Designing a minibinder for a TonB C-terminal domain

A leucine on a loop, next to a set of beta strands, marks the binding site on this target, a TonB C-terminal domain-containing protein from Rhodanobacteraceae. The binder is a small protein of 82 residues. All structures and outcomes here are computed predictions, and none has been tested by experiment.

Target sequence: MQASRVFRPLLLSALVLAAPAWAQNLRKVDPEHLPQYWVMIKQSVDVDIPNSGVNLDKPGCAAISYTIGTDGVPRDLKIEKVVPPGDLGQVALSAVKNFRYGPTLANRINEPVRTYYVVPFNAPPGPDGQRQVMAPCRLTGYGTP

Starting binder: MSNKRRIFVELPSPEYSEEELKKLDFPPGVKNLYPFRYDGKFYLYLQLSEEKEFSSNYPSEDEIKKFLKKNGINFLSITISQ

Replacements are always in the binder. Each mutant is made from the parent, meaning the best design so far, and is compared with it.

Does the Met1→Val, Lys4→Pro mutant improve predicted binding? In the binder's opening loop, Met1 rests on target Ala95 and Val119, while Lys4 grazes target Tyr117.

Result: Yes, a predicted improvement, and this mutant becomes the parent. Val1 moves to target Phe121, Pro4 still grazes the tyrosine, and binder Asn3 and Tyr43 gain contacts with target Gln43 and Ile41, respectively. A stiffer loop may help, but neither replacement can be credited alone.

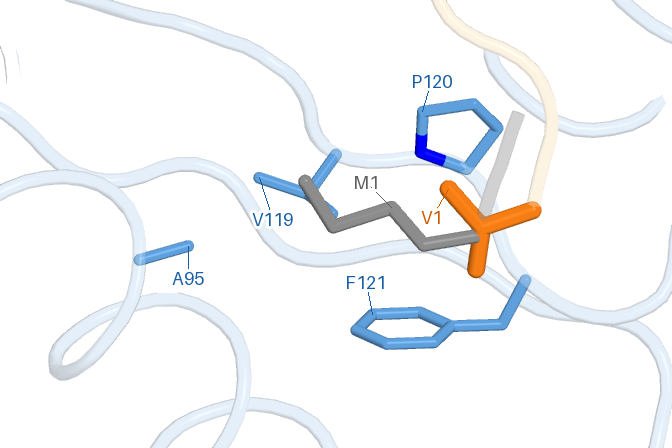
Met1→Val near target Ala95, Val119 and Phe121, with the old side chain gray, the new one orange and target residues blue. The close-ups each come from a single predicted structure, whose polar contacts are dashed; the text counts only contacts that most of the models share.

Is the Tyr38→Leu, Gln47→Asp mutant predicted to hold the target more tightly? Tyr38, on the second strand, lies against target Ile41, Arg100, Tyr101 and Gly102. Gln47, on the third, skims target Glu32 and Pro35.

Result: Seemingly not; its modelled grip loosens sharply. Leu38 keeps only target Ile41, which binder Phe8 and Tyr43 both lose. Leucine probably cannot span the surface that the flat aromatic ring covers, though Asp47 may contribute.

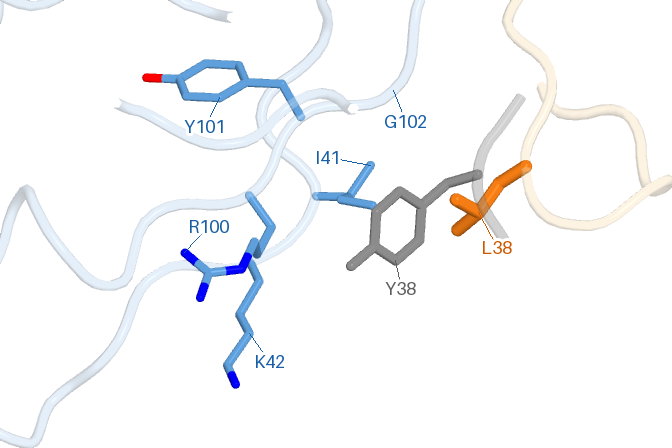
Tyr38→Leu beside target Ile41, Arg100, Tyr101 and Gly102.

With Arg6→Thr and Tyr34→Arg, would the binder hold on more firmly? Arg6, on the first strand, hydrogen-bonds to target Gln43 and the Met40 backbone. Tyr34, on the second, covers Pro35 and Gln36 of a target helix.

Result: No, far less firmly, by prediction. No reliable bound arrangement emerges, so new contacts cannot be read. Losing an aromatic ring against proline, usually a favorable pairing, is one possible cause.

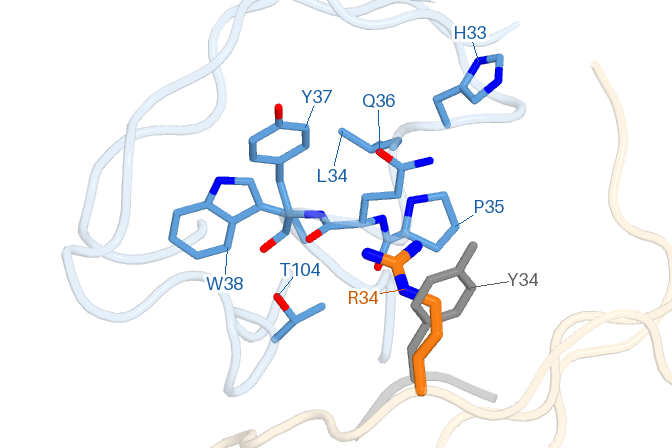
Tyr34→Arg, overlaid on the parent's pose, near target Pro35 and Gln36.

Would Arg6→Ile and Phe54→Ser likely compromise the binder's hold? Arg6 bonds to target Met40 and Gln43, and the loop residue Phe54 leans on target Gln130.

Result: Yes, the predicted hold suffers greatly. Ile6 touches target Gln43 without either hydrogen bond, and Ser54 finds no lasting partner. Giving up polar bonds and ring packing together may explain the drop.

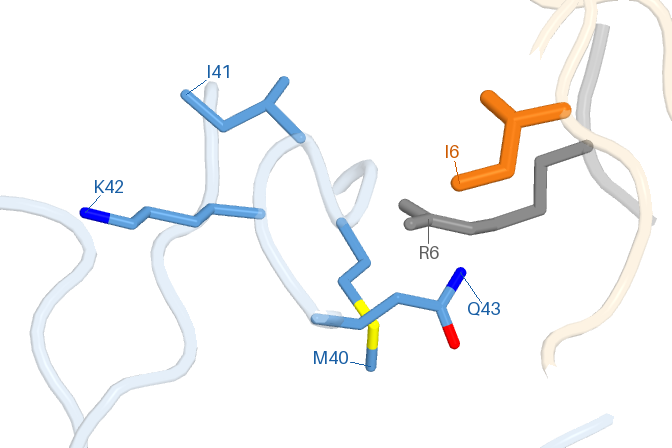
Arg6→Ile alongside target Met40 and Gln43.

Do Pro14→His and Arg37→Gln improve predicted binding? Pro14, in a loop, brushes target Leu105. Arg37, on the second strand, pairs its backbone with target Pro103, lies against Leu105 and hydrogen-bonds to Asn110.

Result: No, a large predicted regression. The binder cannot be placed with confidence. Glutamine's shorter reach or a loop loosened by losing proline could be responsible.

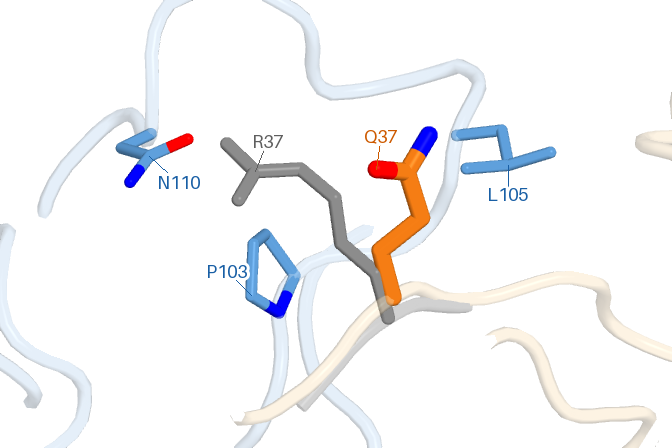
Arg37→Gln, overlaid on the parent's pose, near target Pro103, Leu105 and Asn110.

Does the Asn3→Leu, Phe36→Trp mutant grip more tightly? Asn3 hydrogen-bonds to target Gln43. Phe36, on the second strand, sits among target Val39, Ile41, Gly102 and Thr104.

Result: Seemingly not; the computed grip is much looser. Leu3 touches target Gln43 without bonding, Trp36 keeps only target Val39 and Ile41, and binder Arg37 loses its bond to target Asn110. Tryptophan may be too bulky here, disturbing its neighbor.

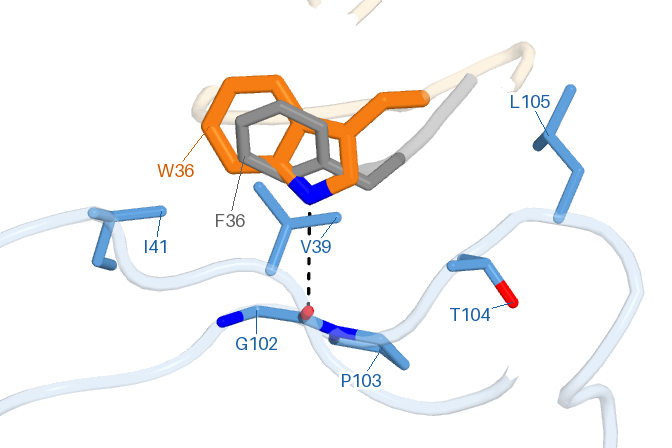
Phe36→Trp among target Val39, Ile41, Gly102 and Thr104.

Would the binder hold more firmly with Arg6→Gln and Pro35→Ala? Arg6 bonds to target Met40 and Gln43. Binder Pro35, on the second strand, meets target Leu105 through both packing and a backbone hydrogen bond.

Result: No, it is predicted to hold about as firmly as before, and the parent stays. Gln6 keeps the bond to target Met40 and touches Lys42, while Ala35 preserves both links to target Leu105. Retaining these bonds probably makes the replacements tolerable.

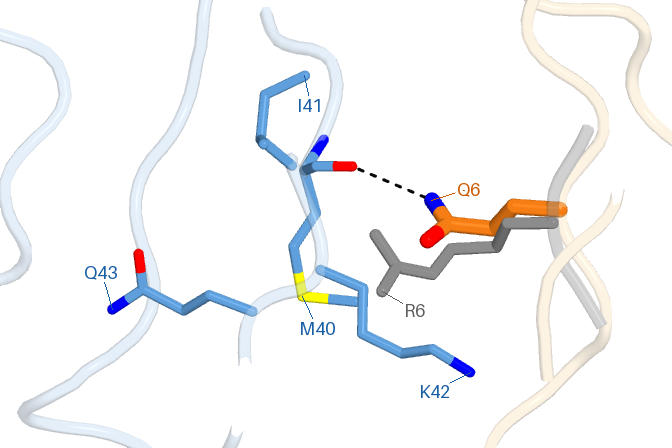
Arg6→Gln next to target Met40, Lys42 and Gln43.

Are Arg6→Glu and Arg37→Gln likely to compromise the hold? Arg6 engages target Met40 and Gln43, and Arg37 engages target Pro103, Leu105 and Asn110.

Result: Yes, the modelled hold weakens. Glu6 bonds to target Gln43 but leaves Met40. Gln37 keeps the backbone pairing but loses target Asn110. Both shorter side chains appear to miss bonds that arginine can reach.

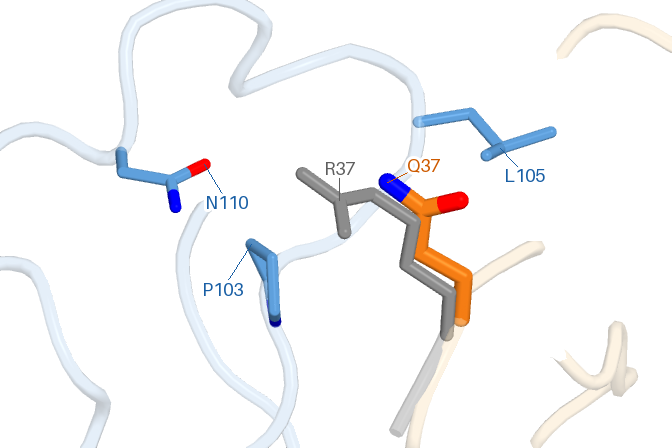
Arg37→Gln facing target Pro103, Leu105 and Asn110.

Is the Pro35→Leu, Lys52→Tyr mutant an improvement in predicted binding? Binder Pro35 sits against target Leu105, whereas Lys52, in a loop, has no stable contact.

Result: Yes, a computed improvement, and both replacements are carried forward. Leu35 keeps the packing and backbone bond to target Leu105, and Tyr52 has no steady partner. Binder Phe42 now meets target Leu105 too, and binder Arg37 adds bonds to the backbones of target Asn107 and Arg108. Leucine suits a strand better than proline and may help it settle against this loop.

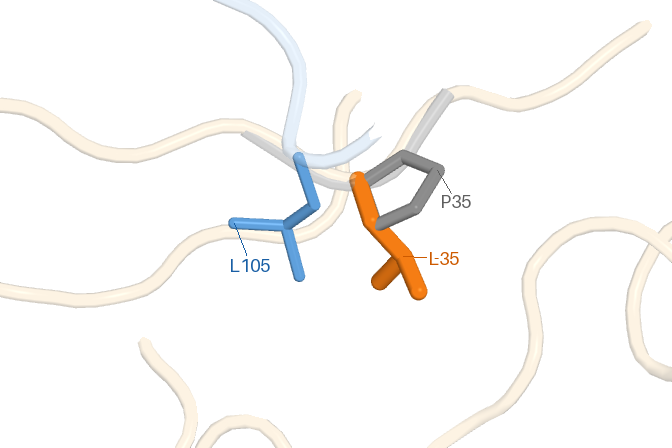
Pro35→Leu against target Leu105.

Does the Arg37→Tyr, Tyr38→Leu mutant hold on more tightly? Arg37 now bonds to target Pro103, Asn107, Arg108 and Asn110, and Tyr38 spans target Ile41 and Arg100 through Gly102.

Result: Seemingly not; the predicted grip loosens greatly. Tyr37 only grazes target Leu105, and Leu38 retains just target Ile41. A rigid ring probably cannot reproduce arginine's several hydrogen bonds, and leucine again covers less surface.

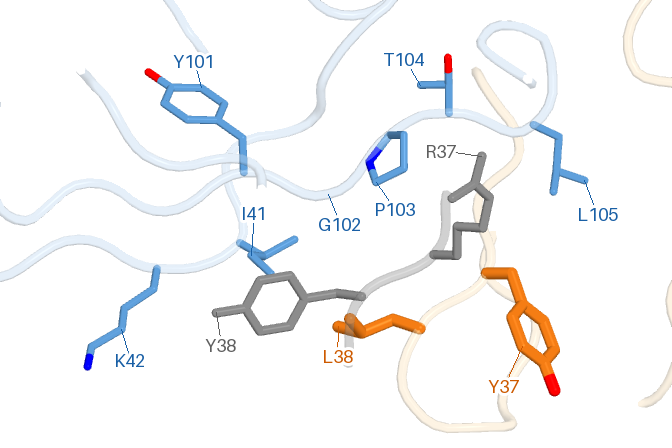
Arg37→Tyr and Tyr38→Leu near target Ile41, Pro103 and Leu105.

If the binder carried Arg37→Glu and Tyr38→Asp, would it hold more firmly? The original pair reaches from target Ile41 across to the loop bearing Asn110.

Result: No, far less firmly in the prediction. The binder shifts, leaving Glu37 in faint contact with target Val39, and Asp38 with target Val39 and Thr104. Short acidic side chains seem ill suited to nonpolar surface and backbone carbonyls.

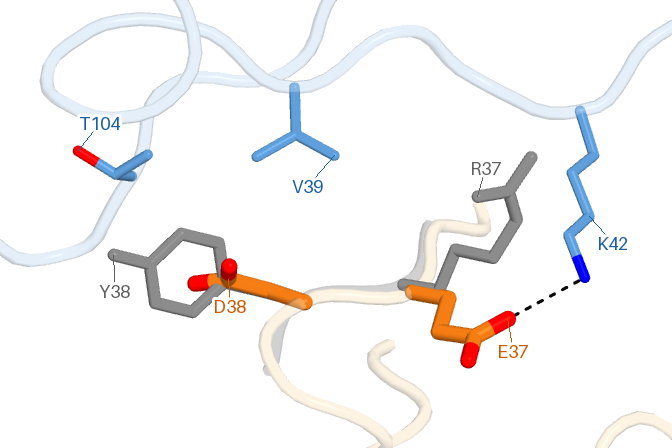
Arg37→Glu and Tyr38→Asp near target Val39 and Thr104, with the parent overlaid on the mutant's pose.

Would Asn3→Asp and Phe8→Tyr likely compromise the hold? Asn3 touches target Gln43, and Phe8, on the first strand, rests on target Ile41.

Result: Unlikely; the predicted hold stays about the same, and the parent is kept. Both contacts survive, and Tyr8 adds packing and a hydrogen bond to the backbone of target Met40. That bond may merely repay the cost of taking the hydroxyl out of water.

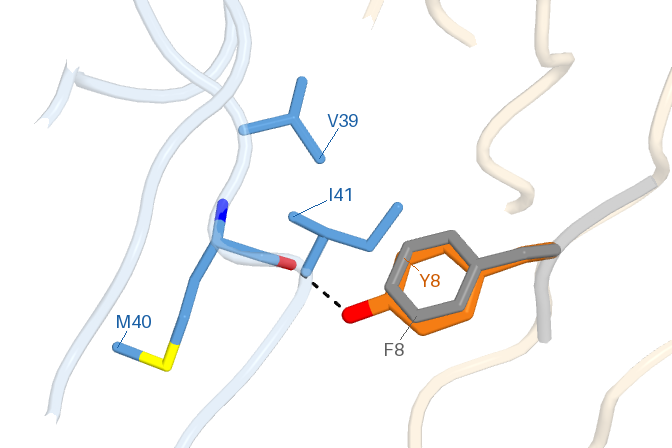
Phe8→Tyr beside target Met40 and Ile41.

Do Asn3→Gln and Tyr52→Ala improve predicted binding? Asn3 lies against target Gln43, and Tyr52 has no regular partner.

Result: No; computed binding is neither better nor worse. Gln3 keeps the contact and Ala52 makes none, though binder Arg37 loses its bond to target Arg108. Tyr52 thus seems dispensable, which points to Leu35 as the likelier source of the earlier gain.

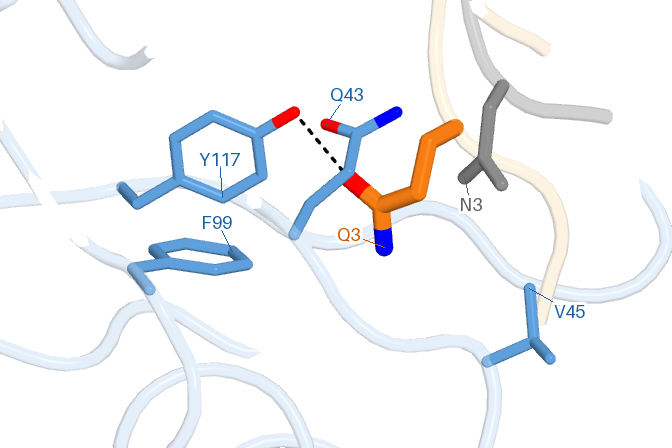
Asn3→Gln near target Gln43, Val45 and Tyr117.

Does the Val1→Met, Gln47→His mutant grip more tightly? Val1 touches target Phe121, and Gln47 just reaches target Pro35.

Result: Seemingly not; its modelled grip stays similar. Met1 covers target Ala95, Val119 and Phe121, while His47 skims target Glu32 and Pro35. Either hydrophobic residue appears adequate at position 1, suggesting that Pro4 may matter more in the first mutant.

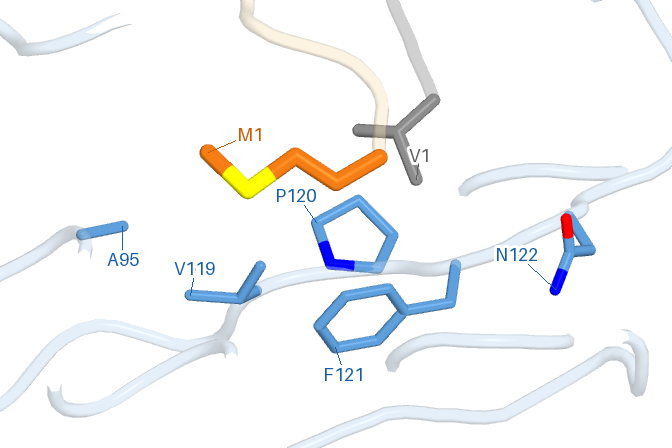
Val1→Met among target Ala95, Val119 and Phe121.

With Arg6→His and Arg37→Ile, would the binder hold more firmly? In this parent Arg6 simply rests on target Met40, while Arg37 bonds to target Pro103, Asn107, Arg108 and Asn110.

Result: No, it is expected to hold less firmly. His6 still meets target Met40, but Ile37 keeps only its packing against target Leu105. The lost hydrogen bonds at position 37 are the likelier cause, as isoleucine's side chain can form none.

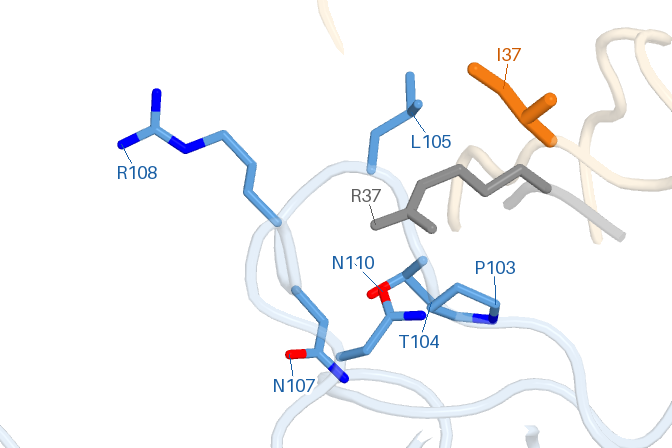
Arg37→Ile beside target Pro103, Leu105, Asn107, Arg108 and Asn110.

Would Tyr34→Trp and Tyr38→Leu likely weaken the hold? Tyr34 covers target Pro35 and Gln36, and Tyr38 covers target Ile41 and Arg100 through Gly102.

Result: Yes, the predicted loss is large. Trp34 keeps its helix contacts, but Leu38 reaches only target Ile41, and binder Arg37 loses its backbone pairing with target Pro103. Leu38 fares badly with each different companion replacement, which implicates the missing tyrosine.

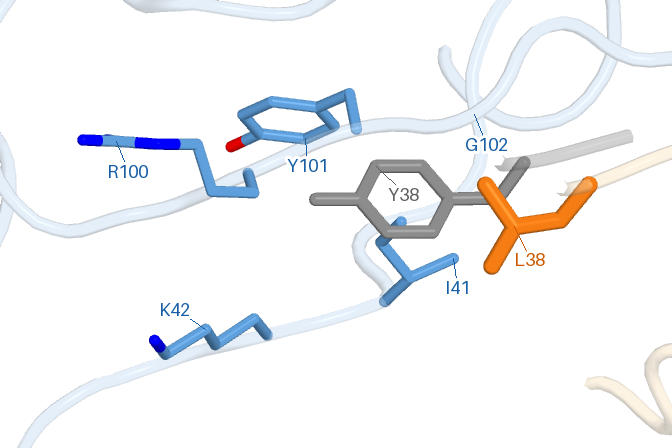
Tyr38→Leu facing target Ile41 and Arg100 through Gly102.

Does the Phe8→Ile, Glu50→Met mutant improve predicted binding? Phe8 contacts target Ile41, and Glu50, in a loop, forms a salt bridge with target Arg131.

Result: No; modelled binding is essentially unchanged. Ile8 still meets target Ile41, and Met50 lies against target Arg131. Neither the ring nor the salt bridge seems essential when packing remains.

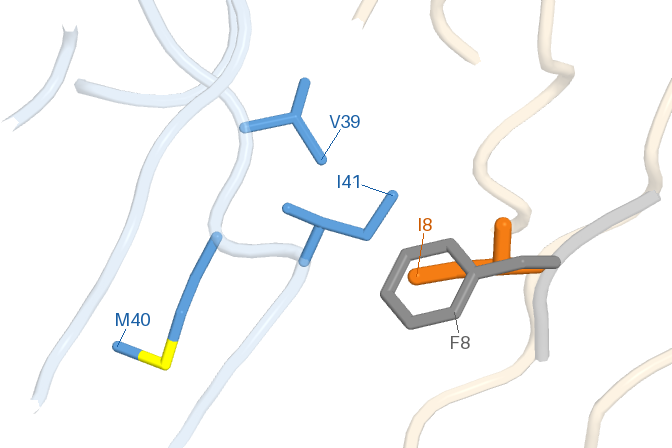
Phe8→Ile next to target Val39, Met40 and Ile41.

Does the Tyr34→Glu, Arg37→Glu mutant hold on more tightly? Tyr34 leans on target Pro35 and Gln36, and Arg37 bonds along the target stretch from Pro103 to Asn110.

Result: Seemingly not; the predicted grip is far looser, with no dependable placement of the binder. Glutamate offers neither an aromatic face nor side-chain hydrogen-bond donors, so both sites plausibly suffer.

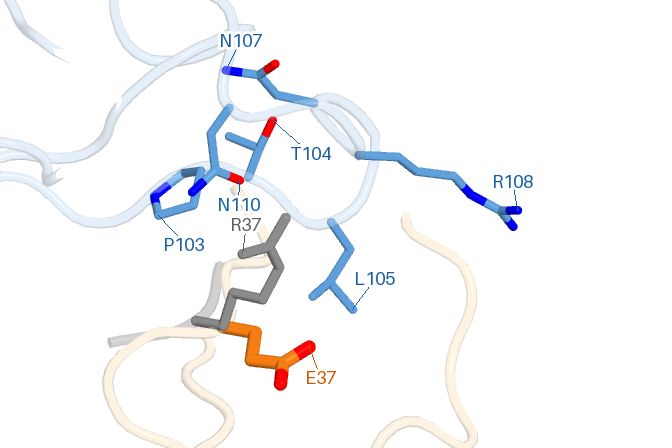
Arg37→Glu, overlaid on the parent's pose, near target Pro103, Leu105 and Asn110.

Would Phe36→Arg and Glu51→Ala make the binder hold more firmly? Phe36 nestles against target Val39, Ile41 and Gly102, while the loop residue Glu51 brushes target Pro127.

Result: No, much less firmly, as computed. The bound arrangement is uncertain. Forcing a charge onto a hydrophobic patch is a likelier cause than trimming the marginal Glu51.

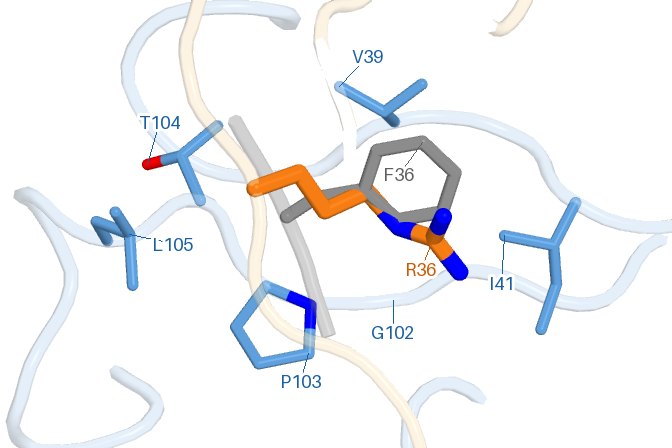
Phe36→Arg near target Val39, Ile41 and Gly102.

The best design overall carries Met1→Val, Lys4→Pro, Pro35→Leu and Lys52→Tyr. It is predicted to bind better than the starting binder, with a confidently modelled interface.

Final binder: VSNPRRIFVELPSPEYSEEELKKLDFPPGVKNLYLFRYDGKFYLYLQLSEEYEFSSNYPSEDEIKKFLKKNGINFLSITISQ

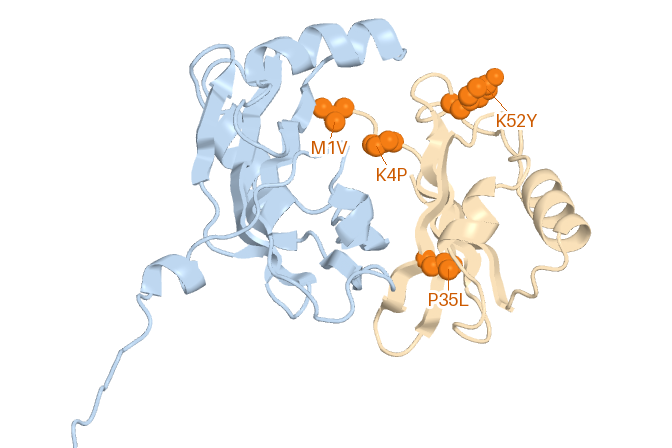
The whole final complex, with the target pale blue, the binder pale orange and side chains that differ from the start as orange spheres.

The predictions favor an interface built on the binder's second strand, although paired replacements make each position's role an inference. They favor an aromatic ring at 34 against target Pro35, leucine at 35 beside target Leu105, and phenylalanine at 36 on target Val39 and Ile41. Position 37 is best served by arginine, a long hydrogen-bond donor that reaches target Asn107, Arg108 and Asn110, and position 38 by tyrosine, which spans target Ile41 and Arg100 through Gly102. The backbone bonds to target Pro103 and Leu105 appear worth preserving.

Binder positions 1, 3, 8, 50 and 52 accept some variety, as does position 6 when glutamine keeps the contact with target Met40, but extra contacts at these edges need not improve predicted binding. The predictions argue against a charge at 34, a larger or charged residue at 36, giving up arginine at 37, and a smaller aliphatic or acidic side chain at 38.